The target was an SH3 domain-containing protein from Pseudonocardiaceae.

Target sequence: MGTRLRKFGAGLAAFMLATTGASIFTASPAVAAVPCGPSAPDKDTRIAQTVNKDPRFPLGVQMRTGPGLNCDPIVRVPWEAWVDLNCFRRGDSVNGVTTWSAVRFAQHFGWISDYHLSGQGSNFNCG

Starting minibinder sequence: SYQELLAFLKKHGVDDPEVKEEARKLIEAQENDEGIEVATQAFMKKLSSKGVKHMAKIYKFVNKLLDKAQAEIAARAAQQ

In silico complex, binder last:
């Protein structure tokens, strides 16, 4: 009597194993840390202007040390200022735009979200 | 230097006296290490207002001149 009932119990244990393996999505893409100070070779022969799409910031757009909001501010570039384009990298989203261009503004070099650049910034990936 | 910038402007068909004055102010700002941002943008605004065709090439040349000037200053300081 006891040995037959234990065989039916083993069937229930196998049922529990089917639910464990489906929860592992820890292979979700690692959130790429946005590097500050990445290389930015001069691949683009174009210039752009900064575009005012945010009336909360009348003084201009923040240039940063990398393509992310965690990267240190360098200088606030006035709206409609000309900047010299080098290349683009992916980084933090700004209003749905995930690309940033490396630009020269006078003596300053840094990164501005393509959301705030005419022509959507640089067309050339920095690599 | 101012003369290098004038030569580059002339090579690209730019001989306008108002553009030359903004170029002079830009080089002066670089030499004084003061107001470079304002002078650069005033120069670019003048190029735009005159319909200059090679603005991107001129801007990249200006940036090379600024880099060269900073390197020369650093080299002279190191000779002390």
């Amino acid at each position: 009597m006891g040995t037959r009932l234990r065989k039916f119990g083993a069937g229930l244990a196998a049922f529990m194993l089917a639910t464990t393996g489906a929860s592992i999505f820890t292979a979700s893409p690692a959130v790429a840390a946005v590097p500050c100070g990445p290389s930015a070779p001069d691949k683009d022969t174009r210039i752009a202007q900064t575009v005012n799409k945010d009336p909360r910031f009348p003084l201009g757009v923040q240039m940063r040390t990398g393509p992310g909001l965690n990267c240190d501010p360098i200088v606030r570039v006035p709206w409609e200022a000309w900047v010299d384009l080098n290349c683009f990298r992916r980084g933090d989203s700004v209003n749905g735009v995930t690309t940033w261009s490396a630009v020269r503004f006078a003596q300053h070099f840094g990164w501005i979200s393509d959301y705030h650049l005419s022509g959507q910034g640089s067309n050339f990936n920095c690599g | 230097s101012y003369q290098e910038l004038l030569a580059f402007l002339k090579k690209h068909g730019v001989d306008d006296p108002e553009v030359k004055e903004e170029a002079r102010k830009l080089i002066e700002a670089q030499e004084n290490d003061e107001g470079i941002e304002v002078a650069t943008q005033a120069f670019m605004k003048k190029l735009s207002s005159k319909g200059v065709k090679h603005m991107a090439k001129i801007y990249k040349f200006v940036n090379k001149l600024l880099d060269k000037a900073q390197a020369e200053i650093a080299a002279r300081a190191a000779q002390q």

All structures, and each change's effect on binding, were computed rather than measured.

## Mutant 1

The starting design served as the first parent. Binder Thr40, on helix 3, grazed target Ala106. With Thr40 to Gln, the binder was predicted to hold the target about as tightly. Gln40 also only grazed Ala106, so its extra length apparently added little here.

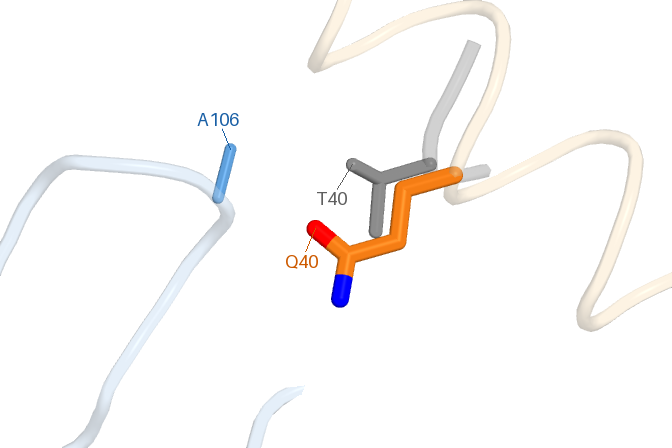
Thr40 to Gln near target Ala106, with the old side chain in gray, the new in orange and the target in blue. Dashes in these pictures mark polar contacts in a single prediction; the text counts only contacts that most of the models share.

## Mutant 2

Lys45 to Tyr was paired with Lys60 to Trp. On helix 3, Lys45 rested against target Trp82. On helix 4, Lys60 formed salt bridges with target Asp42 and Asp84, hydrogen-bonded to the target backbone at Asp44 and Leu85, and touched target Thr45.

The pair was predicted to impair binding severely. No reliable bound arrangement emerged. Replacing a positive charge with a bulky ring beside two aspartates was a plausible cause, though the changes were not separated.

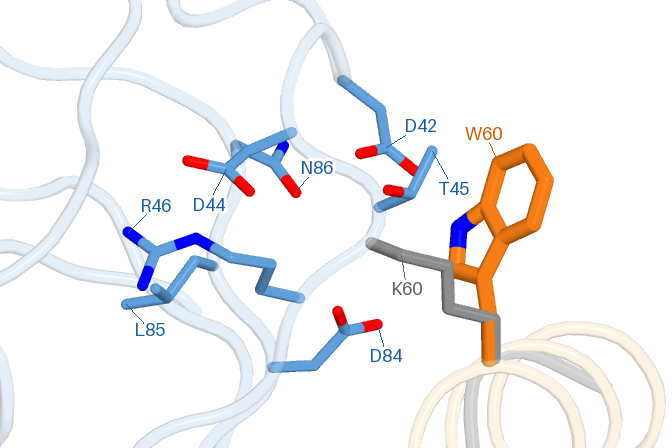
Lys60 to Trp, overlaid on the parent's pose, near target Asp42, Asp44, Asp84 and Leu85.

## Mutant 3

This mutant combined Met44 to Phe on helix 3 with Met55 to Phe on helix 4. Both methionines lay against target Trp82, and Met55 also met target Ile47. Modelled engagement of the target waned sharply, and the binder could not be placed with confidence. Flexible methionines may have fitted around the tryptophan in a way that one or both rigid rings could not.

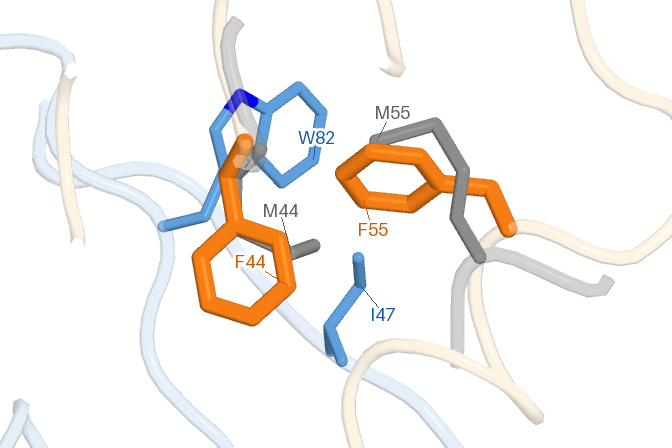
Met44 to Phe and Met55 to Phe beside target Ile47 and Trp82.

## Mutant 4

Tyr59 to His and Asn63 to Ser both fell on helix 4. Tyr59 sat against target Ile47, Trp82, Val83 and Asp84 and hydrogen-bonded to the Trp82 backbone. Asn63 hydrogen-bonded to target Asp84 and touched target Arg104.

In the calculations, the pair appeared to compromise binding badly. His59 lost contact with Trp82 and Ser63 scarcely reached its neighbours, although binder Leu66 gained contact with target Ala106. The shorter side chains probably could not span the gaps, but the share of each was unknown.

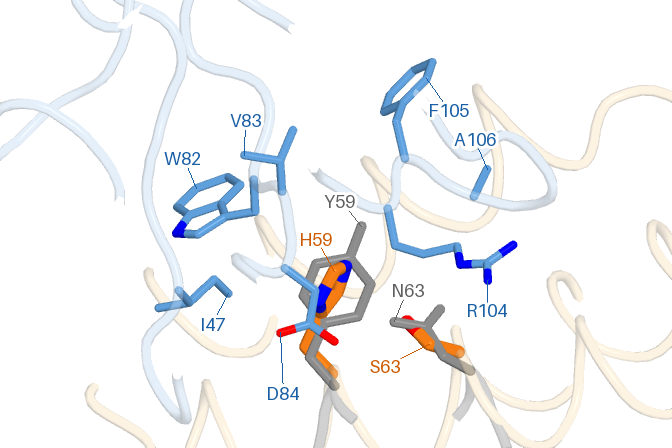
Tyr59 to His and Asn63 to Ser near target Ile47, Trp82, Asp84 and Arg104.

## Mutant 5

Lys45 to Arg altered a side chain that leaned on target Trp82. The predicted effect on binding was essentially no change. Arg45 only brushed the tryptophan, suggesting that close contact from this position mattered little.

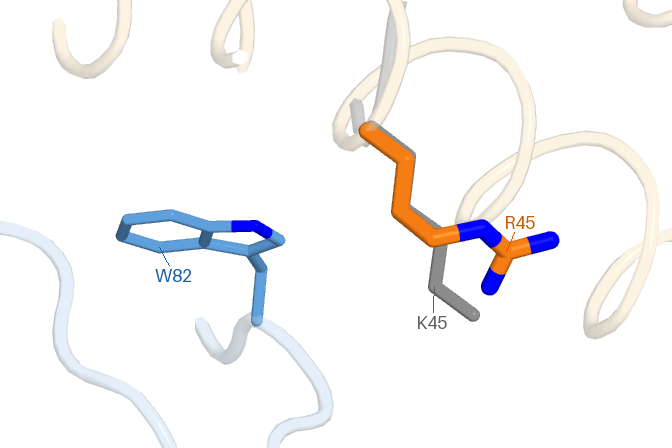
Lys45 to Arg beside target Trp82.

## Mutant 6

Ser48 to Ala removed a hydroxyl from another helix 3 residue touching target Trp82. Modelling placed the mutant about level with the parent. Ala48 made only faint contact with Trp82, so the hydroxyl seemed dispensable.

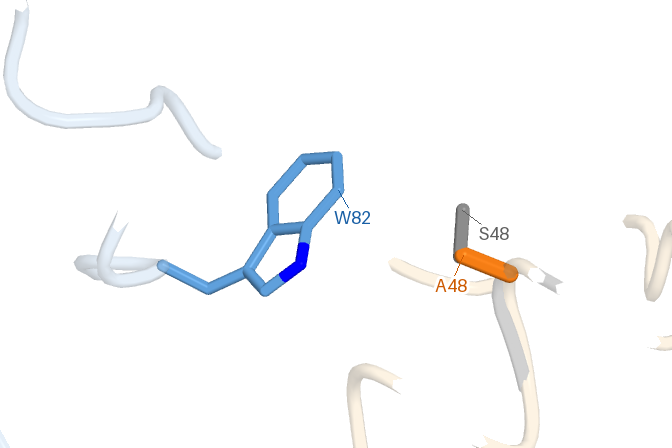
Ser48 to Ala beside target Trp82.

## Mutant 7

Lys60 to Gln put a neutral amide in place of the charge that bridged target Asp42 and Asp84. With this change, the binder was expected to bind less tightly. Gln60 made just a hydrogen bond to the backbone of target Thr45, probably a poor substitute for salt bridges in such an acidic patch.

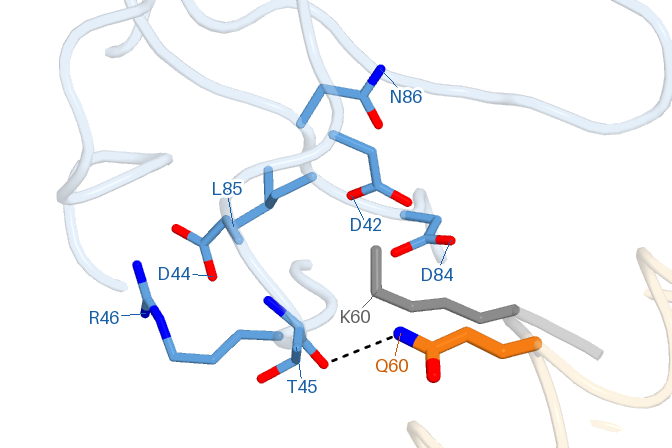
Lys60 to Gln among target Asp42, Asp44, Thr45 and Asp84.

## Mutant 8

Tyr59 to Trp enlarged the ring that lay against target Ile47, Trp82, Val83 and Asp84. The change was predicted to impair binding greatly. Trp59 kept those neighbours but lost the hydrogen bond to the Trp82 backbone. Binder Ala56 also left target Ile47, while binder Leu66 met target Ala106 and Gln107. The missing bond and a shift to accommodate the larger ring may both have contributed.

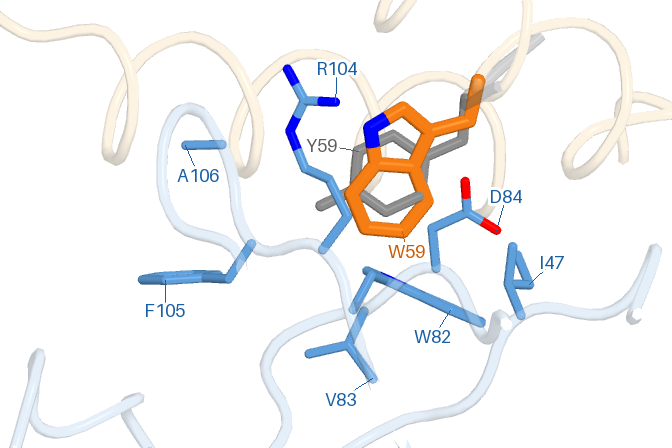
Tyr59 to Trp against target Ile47, Trp82, Val83 and Asp84.

## Mutant 9

Lys45 to Arg was joined by Lys68 to Arg. Lys45 touched target Trp82, whereas Lys68, on helix 4, had no consistent target contact. Computed engagement of the target persisted largely unchanged. Arg45 skimmed Trp82 and Arg68 found no partner, as might be expected of peripheral swaps that preserved charge.

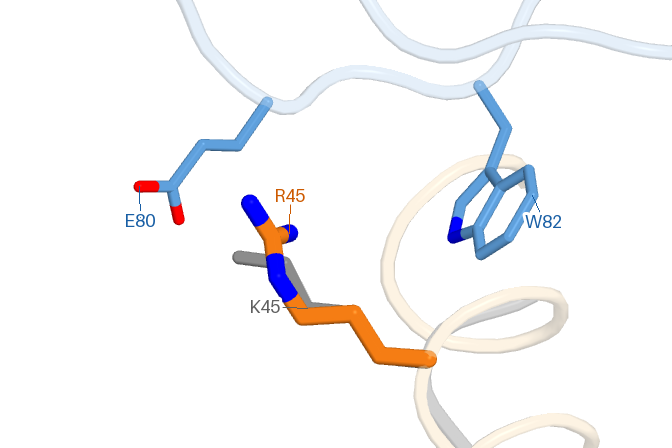
Lys45 to Arg near target Glu80 and Trp82.

## Mutant 10

Thr40 to Gln was combined with Val62 to Leu. Thr40 lightly touched target Ala106, and Val62, on helix 4, made no lasting contact with the target. According to the calculations, the pair appeared to boost binding, and this mutant became the parent.

Gln40 now pressed against Ala106 and hydrogen-bonded to its backbone, while Leu62 stayed off the interface. Binder Asn63 lost its hydrogen bond to target Asp84, and binder Glu37 its packing against target His108. Because Gln40 alone had been neutral, Leu62 probably contributed, alone or together with it, perhaps by adjusting how the binder's helices fitted together.

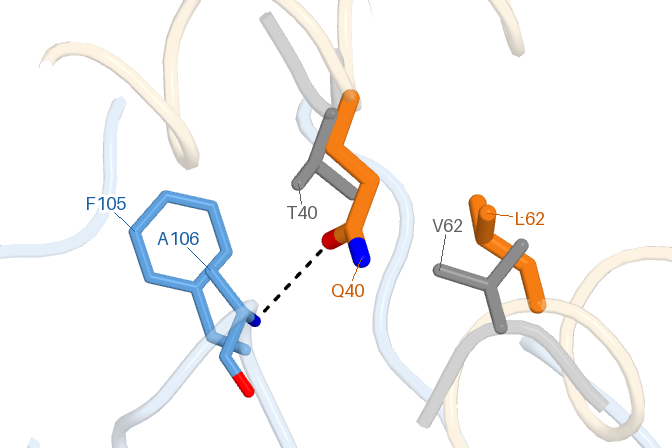
Thr40 to Gln and Val62 to Leu, with target Phe105 and Ala106.

## Mutant 11

Asn32 to Lys accompanied Lys45 to Arg. Asn32, on helix 2, had no stable target contact, and in this parent Lys45 only grazed target Trp82. The binding prediction was no appreciable change. Lys32 and Arg45 were just as peripheral, which probably explained the result. A new hydrogen bond from binder Glu37 to target Gln107 brought no evident benefit.

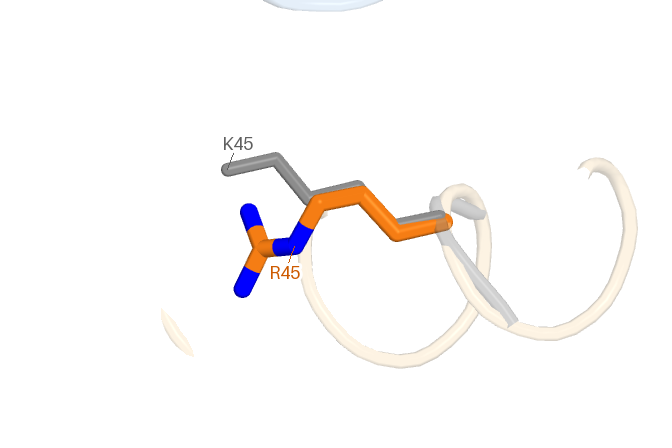
Lys45 to Arg, with no target residue near enough to show.

## Mutant 12

Lys60 to Tyr replaced the lysine that paired with target Asp42 and Asp84 and bonded to the nearby backbone. Modelling placed it far below the parent. Tyr60 hardly reached either aspartate, and binder Ala56 lost contact with target Arg46. As with glutamine, the missing charge was the likely cause, perhaps compounded by a rigid ring that made no backbone bond.

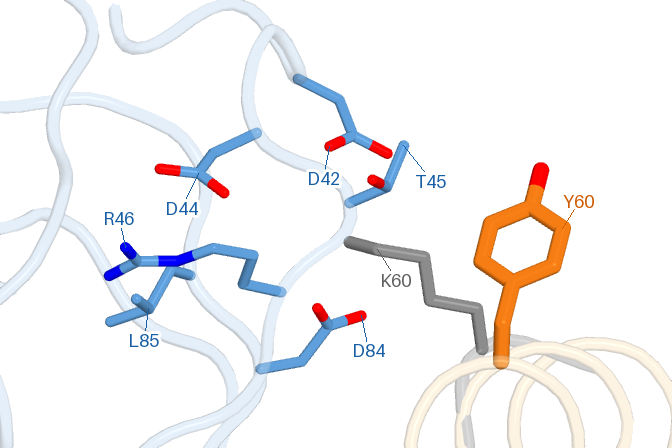
Lys60 to Tyr near target Asp42, Arg46 and Asp84.

## Mutant 13

Gln41 to Ile changed a helix 3 residue that touched target Ala81, Trp82 and Phe105 and hydrogen-bonded to the Trp82 backbone. With it, the binder was predicted to bind more tightly, and the mutant became the parent, retaining Gln40 and Leu62.

Ile41 gave up the hydrogen bond and nestled against target Pro78, Ala81 and Phe105, a nonpolar patch that probably suited a branched hydrocarbon better than an amide. Hydrogen bonds also appeared from binder Glu37, Tyr59 and Asn63 to target Gln107, the Arg104 backbone and Asp84, respectively, while binder Gln40 lost its bond to target Ala106.

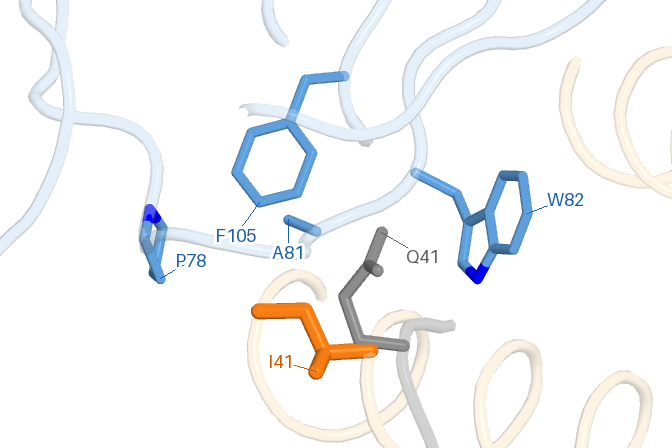
Gln41 to Ile among target Pro78, Ala81, Trp82 and Phe105.

## Mutant 14

Glu37 to Gln came with Tyr59 to Phe. Glu37, on helix 3, touched target Phe105 and hydrogen-bonded to target Gln107 and His108. Tyr59 bonded to the target backbone at Trp82 and Arg104.

The pair was predicted to impair binding. Phe59 kept the ring contacts but, lacking a hydroxyl, lost both backbone bonds. Gln37 kept Phe105 and His108, lost Gln107 and reached target Ala106. The missing hydrogen bonds were the likely cost, though neither change was tested alone.

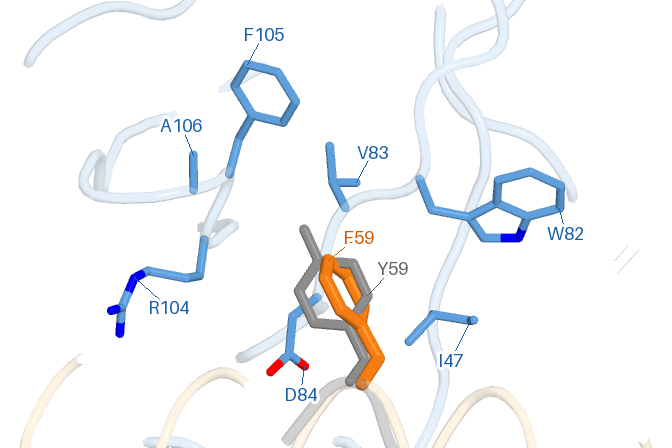
Tyr59 to Phe near target Ile47, Trp82 and Arg104.

## Mutant 15

Glu37 to Leu was paired with Lys60 to Ala. Glu37 had bonded to target Gln107 and His108, and Lys60 to target Asp42 and Asp84. Modelled engagement of the target waned steeply. There was no trustworthy complex to inspect. Loss of the lysine's charge fitted the earlier results at position 60, but Leu37 may also have contributed.

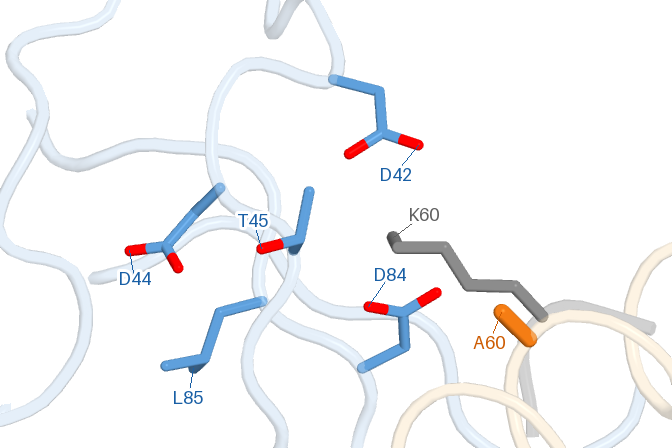
Lys60 to Ala near target Asp42, Asp44 and Asp84.

## Mutant 16

Ser48 to Tyr was combined with Asn63 to Asp. Ser48 only brushed target Trp82 in this parent, while Asn63 hydrogen-bonded to target Asp84 and touched target Arg104. The calculations suggested that the pair compromised binding severely, and they gave no dependable placement of the binder. Asp63 may have repelled Asp84, Tyr48 may have crowded Trp82, or both.

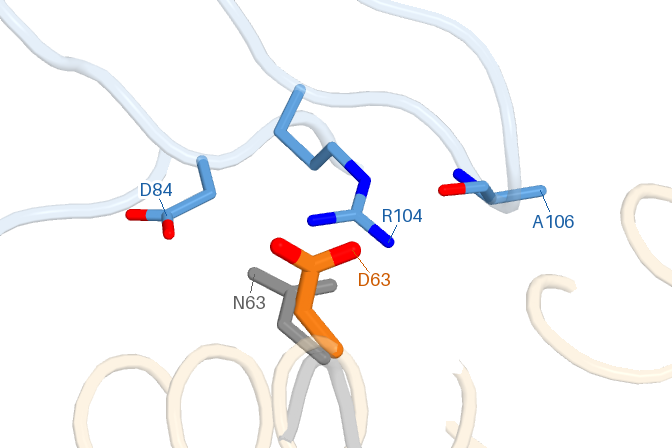
Asn63 to Asp, overlaid on the parent's pose, near target Asp84, Arg104 and Ala106.

## The resulting design and its interface

The best design overall was mutant 13, carrying Thr40 to Gln, Gln41 to Ile and Val62 to Leu. It was predicted to bind far better than the starting design, through a confidently modelled interface.

Final sequence: SYQELLAFLKKHGVDDPEVKEEARKLIEAQENDEGIEVAQIAFMKKLSSKGVKHMAKIYKFLNKLLDKAQAEIAARAAQQ

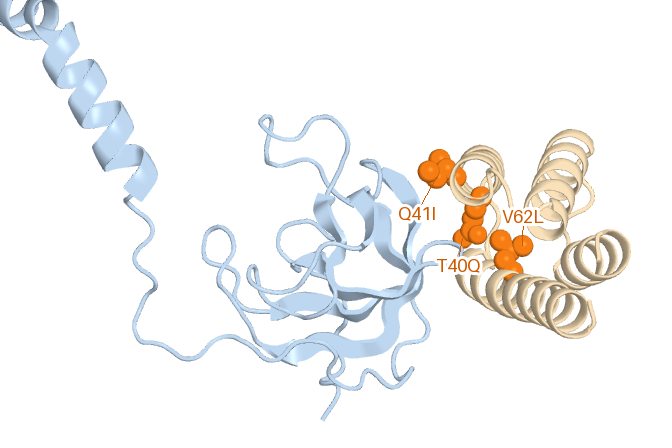
The final complex, with the target in pale blue, the binder in pale orange and the changed side chains as orange spheres.

On binder helix 4, the predictions favored a positively charged lysine at 60 to meet target Asp42 and Asp84, and a tyrosine at 59 to supply both ring packing and backbone hydrogen bonds. On helix 3, they favored a nonpolar isoleucine at 41 against target Pro78, Ala81 and Phe105. Gln40 and Leu62 were favored as a pair.

With less certainty, since the evidence came from double changes, they favored keeping flexible Met44 and Met55 around target Trp82, neutral Asn63 beside target Asp84, and Glu37 near target Gln107 and His108. Binder Asp67 formed a salt bridge with target Arg104 but was never varied. Binder positions 32, 45, 48 and 68 tolerated modest swaps.

The predictions argued against removing the charge at 60 or replacing the tyrosine at 59 and, more tentatively, against aromatic rings crowding target Trp82 or an acid at 63.